Mutating an antibody Fv against a DUF2591 domain-containing protein

The target is a DUF2591 domain-containing protein from Burkholderiales: MNVADLEGPLLDYWVARAAQLPKPRVDDGFCWIEEPACDGDPAGALEAAFAPSTDWTHGGPFIERALICIGYSDAHAWGAGPTGEAPQFRAYGATPLVAAMRFYVANRFGSEVPDEDQPAAD

The starting Fv, with each chain numbered sequentially, is: VH: QVQLVQSGAEVKKPGASVKVSCKASGYTFILYSIHWVRQAPGQGLEWMGYISDGSGDTNYHQNFKDRVTMTRDTSISTAYMELSRLRSDDTAVYYCARPVRLKRRPVGFNPWGQGTTVTVSS VL: DIVMSQSPSSLSASVGDRVTITCKSSQSLYDAKFNLNLLAWYQQKPGKSPKLLIYWASNRASGVPDRFSGSGSGTDFTLTISSLQPEDFATYYCQQNSDLYTFGQGTKLEIK

Structure prediction before any mutation:
């Protein structure tokens, strides 16, 4: 599957994979991260929704930490790419977060990822 | 293991400032907030506010709003609470804590840091 | 702020006793969308951080013994210890998490 075609929870899933977050999975329209058990947690799975492609609270830290350059292109889309003397956009999206997260995934895995929706549960 | 580890005890004079750190480990820092709670000697728990670890957005209790500053550094998974213009009645143990949610509803705080004793004396 | 009032402020009891602590909020903590009450109970031993015991008024956190139970709804809530043990010597706090966060003033439980 081309990284340029990733969107929504599937894009978020591959961001989680690129960042090596624990046990990411797509379910019920969200990407979920399963946190390790801690004494005093409530009964049941402790899972957090992860939405870096749509939520600046989640996506902003990745942009900041990875030093992602973002700009609006003449192609009527947001571009994202590495820092340098001139912007070199390597990924595009309808929003700054989508462009940035596609670049983040591509920077780790290249232009394509497996067609799998999510890894098998362990 | 999921844990919050705080900086060591501080002794300050009235009018000074104190900055307490809270280092998180074992969970996905940016998906949560860090709450600060203090406890004066022999007294109850007093909620001070929180910072969103991802975005850095803050919400301070009215009693502290003009004297407290909460920050974080996502690269080292650490939150900070700075209290300025210290008074003797700011002598307390200061805790950081992670909120827990289940089915997107608040549950409570788990885990808590070990606490940081701040003593304000003339 | 939602004001939280606990009673009693302190009490003494013997091992094996049934102990009841109450907590009242100035506003309802009921979340109609999820049919639950946004109230937690904590245990704090001297020199230690608080430990979550009960969430949503009546649910035990993992690792909390069955002798601890919570009940109530709306504005009136109760923590019950059905058979007091020596390790239950602590201060207990309720916390609302419906509108920001407020703790009750605490109940110190002393064990003979």

All structures and changes in binding described here are predicted by computation, and none is measured.

The first mutant is VH G54Y/R104W. G54, in CDR-H2, only grazes target T57 and P61, while R104, in CDR-H3, rests against target F30. The pair is predicted to be severely damaging, so the starting design remains the baseline. No reliable model of the complex emerges. A large aromatic ring may be hard to fit at one of these sites, but there are no contacts to confirm it.

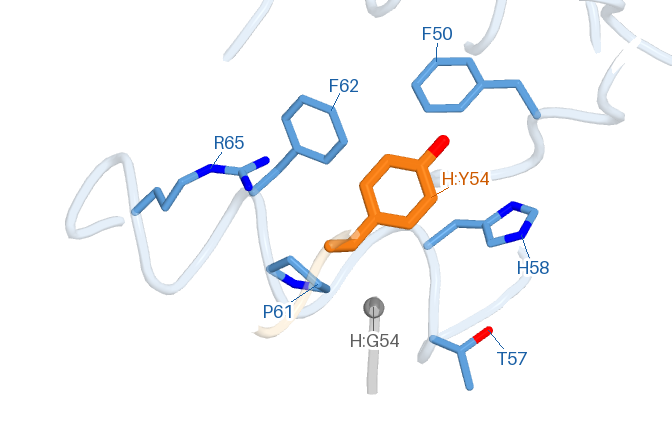
VH G54Y near target T57, H58, P61 and F62, with the old side chain gray, the new one orange and target residues blue. In every panel, a dashed line is a polar contact in that particular model; a bond that most other predictions lack is treated as absent in the text.

VH P99E is next paired with VL S62R. P99, in CDR-H3, has no steady contact, whereas S62, in CDR-L2, hydrogen-bonds to the backbone of target G40 and D41. This combination is predicted to be strongly advantageous and becomes the baseline. R62 keeps the backbone-to-backbone bonds and reaches target A37, while VH Y32 picks up target L46. E99 makes no steady contact. A long, positive side chain plausibly suits this acidic target loop, although E99 could contribute by reshaping CDR-H3.

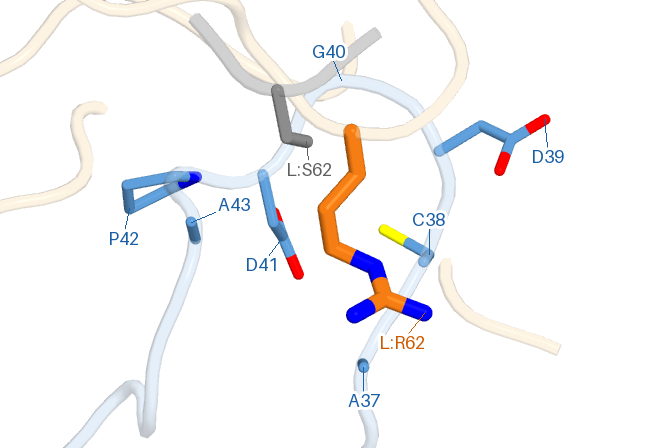
VL S62R beside the target loop from A37 to A43.

Another mutant combines VH L31F with VL Y55H. L31, in CDR-H1, sits among target I33, A48, F50 and H58. The framework residue Y55 lies against target P42 and hydrogen-bonds to the backbone of A43. Predicted to be advantageous, both mutations are carried forward. F31 keeps the leucine's partners and adds target E35, and H55 holds on to P42 without the A43 bond. Phenylalanine may fill this largely nonpolar patch more fully, though its effect cannot be separated from the histidine's.

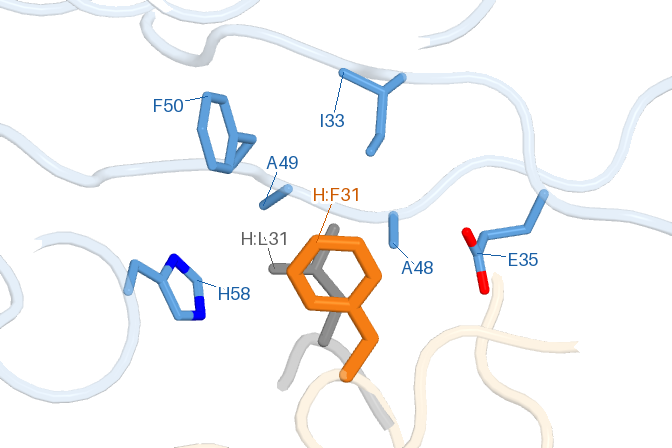
VH L31F among target I33, E35, A48, F50 and H58.

VL H55Y/R62S restores the original light chain. In the baseline, H55 touches target P42, while R62 lies along target C38 and D39 and bonds to the backbone of G40, D41 and G44. The reversion is predicted to be damaging and is dropped. S62 still bonds to G40 and D41 but loses the arginine's other contacts, and Y55 touches P42 without recovering its A43 bond. Reduced coverage of the loop is a likely cost.

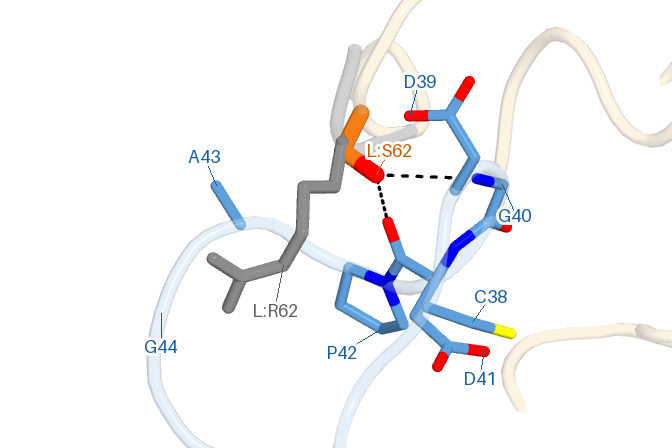
VL R62S beside the target loop from C38 to G44.

VH F31H/S55L comes with VL H55S. F31 occupies the patch around target I33 and F50, VH S55 in CDR-H2 brushes target T57, and VL H55 meets target P42. The mutant is predicted to be highly damaging, and the baseline stands. The complex cannot be modelled with confidence. A more polar ring at VH 31 and the loss of a ring at VL 55 could each weaken nonpolar packing.

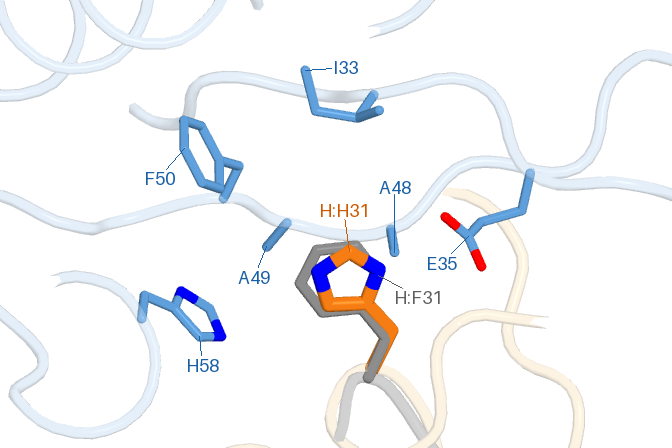
VH F31H with target I33, E35, A48, F50 and H58.

In VH G54K/K103R/R104T, the outgoing G54 has a backbone hydrogen bond to target T57, K103 in CDR-H3 has no steady partner, and R104 touches target F30. Together the mutations are predicted to be advantageous, giving a new baseline. Neither K54 nor T104 makes a steady contact. R103, however, lies against target D27 and W32 and forms salt bridges with D27, D28 and E47, despite the nearby positive charge of target R25. Arginine's broad, flat guanidinium group can engage several carboxylates and an aromatic ring, making it the likeliest contributor, though it is not tested alone.

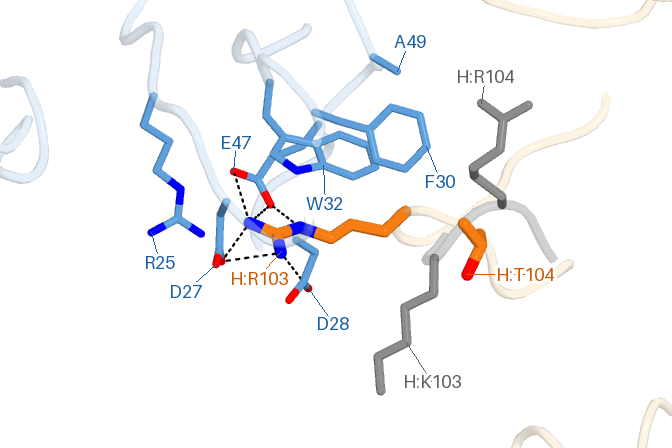
VH K103R/R104T with target R25, D27, D28, F30, W32 and E47.

VH Y32W/R103L changes that arginine along with Y32, a CDR-H1 residue resting on target E35. The result is predicted to be severely damaging, and neither mutation is kept. No dependable structure is available, but leucine cannot form salt bridges with the acidic cluster, and tryptophan may also crowd E35.

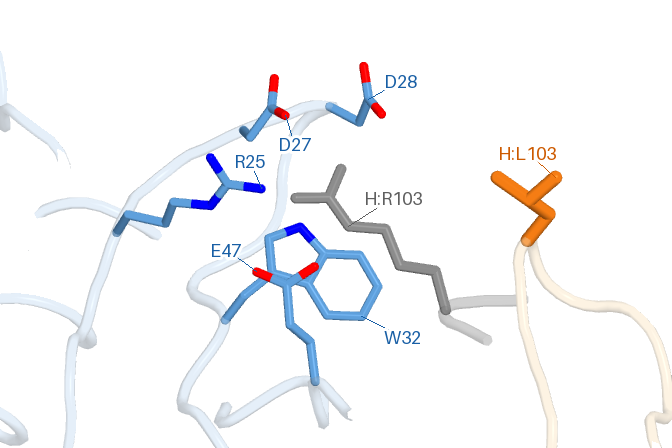
VH R103L laid onto the baseline's pose, near target R25, D27, D28, W32 and E47.

VH I30Q/F31H/N110I spans two loops. In CDR-H1, I30 touches target T57 and H58, and F31 fills the adjoining patch. In CDR-H3, N110 contacts target G40 and hydrogen-bonds to D41 and the backbone of D39. This set is predicted to be very damaging and is discarded. Its placement on the target is uncertain. It plausibly mismatches both surfaces, putting polar groups where nonpolar ones packed and a hydrocarbon where an amide made hydrogen bonds.

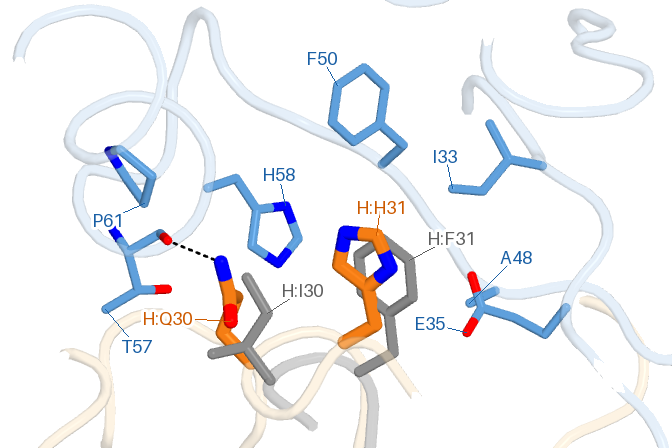
VH I30Q/F31H near target I33, F50, T57, H58 and P61.

VH V107L with VL A61K alters two small residues facing the same loop: V107 in CDR-H3 touches target P42, and A61 in CDR-L2 touches target G40. The pair is predicted to be strongly damaging, leaving the baseline unchanged. L107 has no steady contact, and K61 only skims target D39 and D41. VH V100 and L102 also lose P42, and VH N110 loses its packing against G40. The larger side chains appear to disturb a close fit, which a favorable charge does not make up for.

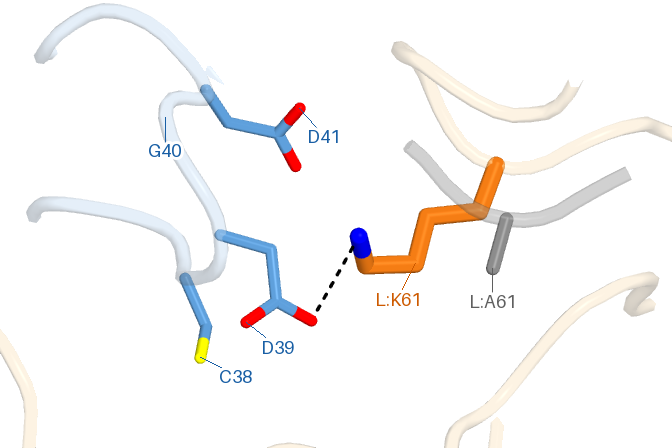
VL A61K beside target C38, D39, G40 and D41.

The next mutant joins VH V107T to VL R62S. V107 rests on target P42, while R62 now touches target A37 and D41 and bonds to the backbone of G40, D41, P42 and G44. It is predicted to be damaging and is set aside. T107, similar in shape to valine, still meets P42, but S62 keeps only the backbone bonds to G40 and D41. VH R103 also loses its packing on target D27 and W32 and its bridge to D28. These losses seem to outweigh new contacts made by VH Y32, V100 and L102.

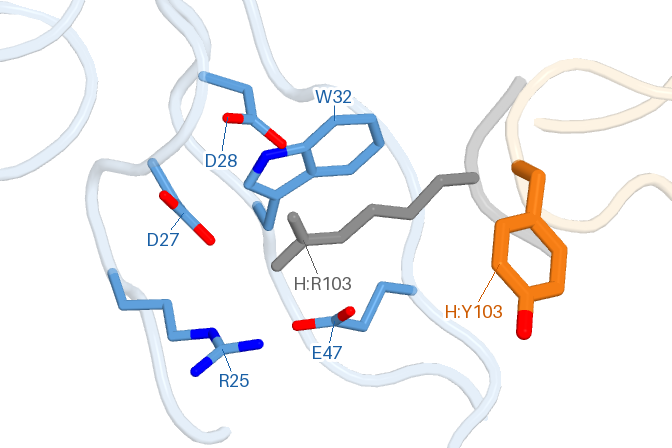
VL R62S



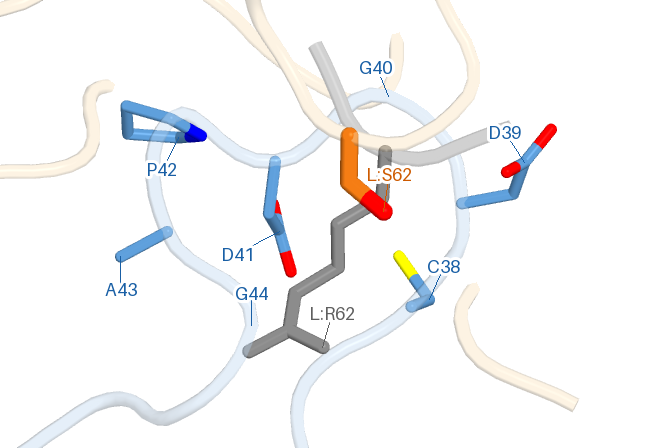
VL R62S beside target C38 to G44 is shown directly above, while the preceding image, mislabelled VL R62S, shows VH R103Y laid onto the baseline's pose near target D27, D28, W32 and E47.

VH I30V/R103Y/N110Y, tried just before that mutant and against the same baseline, replaces I30 at target T57 and H58, R103 at the acidic cluster, and N110 at target D39 to D41. It is predicted to be severely damaging and is not retained. No trustworthy complex results. Tyrosine lacks arginine's charge and may be too bulky for the asparagine's site.

VH T28K/R103H changes T28 in CDR-H1, which hydrogen-bonds to target E35 through both backbone and side chain, together with the salt-bridging R103. Predicted to be highly damaging, the mutant is dropped, and its binding geometry is unresolved. Histidine is short and mostly neutral, and lysine may not reproduce threonine's close hydrogen bond even though its charge complements E35.

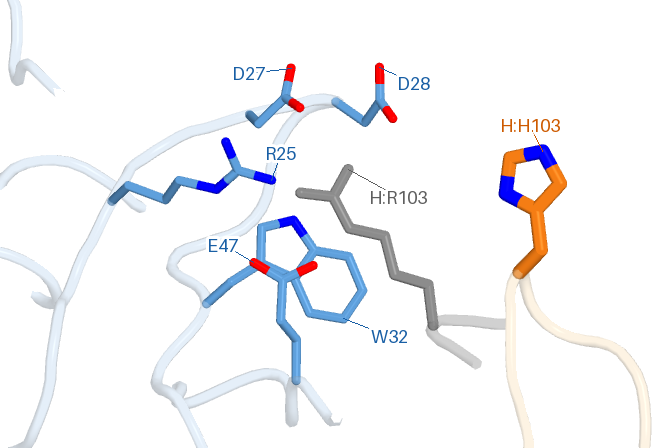
VH R103H laid onto the baseline's pose, near target R25, D27, D28, W32 and E47.

VH Y27V/Y32I is combined with VL R62Y. In CDR-H1, Y27 grazes target E35 and P36 and Y32 rests on E35, while R62 runs along the target loop from A37 to G44. The combination is predicted to be very damaging, so the baseline holds. Without a reliable structure the cause is unclear, but removing two rings may reshape CDR-H1, and Y62 brings no charge to the acidic loop.

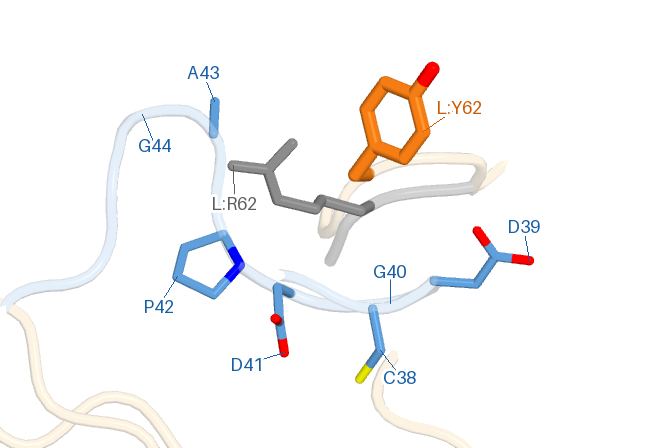
VL R62Y beside target C38 to G44.

VH G26V/T28R/N110Y replaces a CDR-H1 glycine that brushes target P36, the threonine bonded to target E35, and the asparagine bonded to target D39 and D41. These mutations are predicted to be strongly damaging and are not kept. The model settles on no convincing arrangement. Large side chains probably fit poorly where short ones made hydrogen bonds, and valine may restrict the backbone.

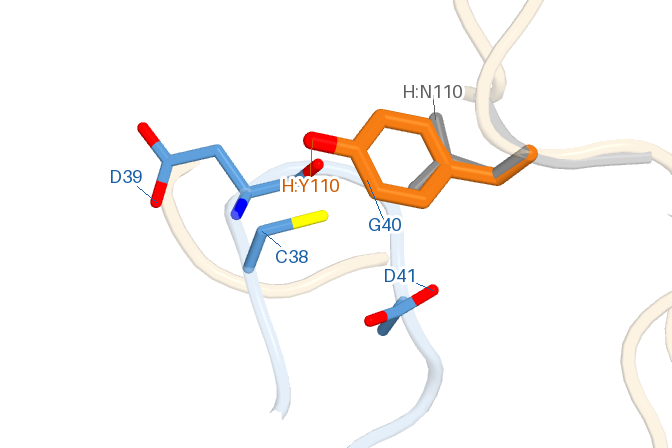
VH N110Y laid onto the baseline's pose, beside target C38, D39, G40 and D41.

VH F31L/R103K with VL H55Y restores the starting residues at sites facing the target's F50 patch, acidic cluster and P42, respectively. This is predicted to be damaging, and the baseline stays. L31 loses target E35, and Y55 regains its bond to target A43. K103 now bridges to target D27 and D28 and touches W32, but misses E47. Lysine thus seems able to do part of arginine's job, though the cost cannot be assigned to one mutation.

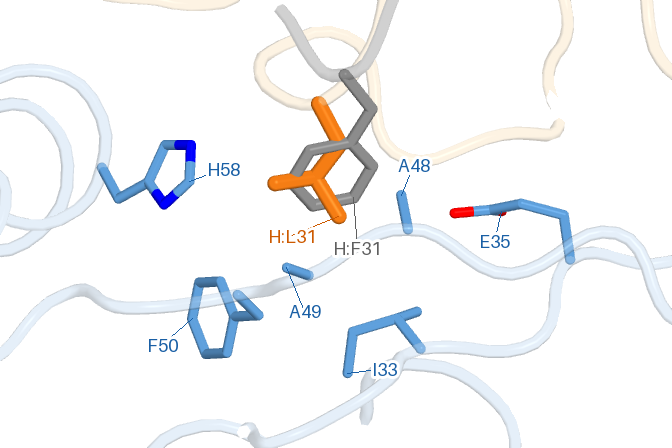
VH F31L among target I33, E35, A48, F50 and H58.

The best design carries VH L31F/G54K/P99E/K103R/R104T and VL Y55H/S62R, and is predicted to bind far better than the start, with a confidently modelled interface: VH: QVQLVQSGAEVKKPGASVKVSCKASGYTFIFYSIHWVRQAPGQGLEWMGYISDKSGDTNYHQNFKDRVTMTRDTSISTAYMELSRLRSDDTAVYYCAREVRLRTRPVGFNPWGQGTTVTVSS VL: DIVMSQSPSSLSASVGDRVTITCKSSQSLYDAKFNLNLLAWYQQKPGKSPKLLIHWASNRARGVPDRFSGSGSGTDFTLTISSLQPEDFATYYCQQNSDLYTFGQGTKLEIK

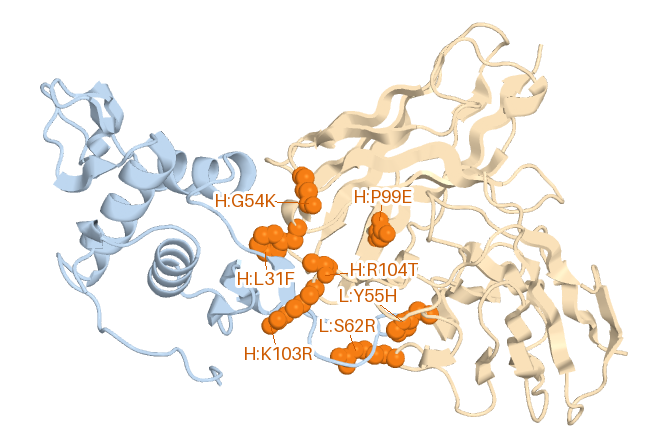
The final complex, with the target pale blue, the binder pale orange and side chains that differ from the start as orange spheres.

The predictions favor a binder that closely holds the target loop from A37 to G44. That means arginine at VL 62, a salt bridge from VH R98 to target D41, hydrogen bonds from VH N110, and compact packing from VH V100, L102 and V107 and VL H55 and A61. They also favor arginine at VH 103 for target D27, D28, W32 and E47, phenylalanine at VH 31 for the patch around target I33 and F50, and VH T28 and Y32 against target E35. Because mutations always come in groups, each preference is an inference. On that evidence, avoid removing the positive charge at VH 103 or VL 62, making VH 31 polar, or adding bulk at VH 28, 107 and 110 or VL 61.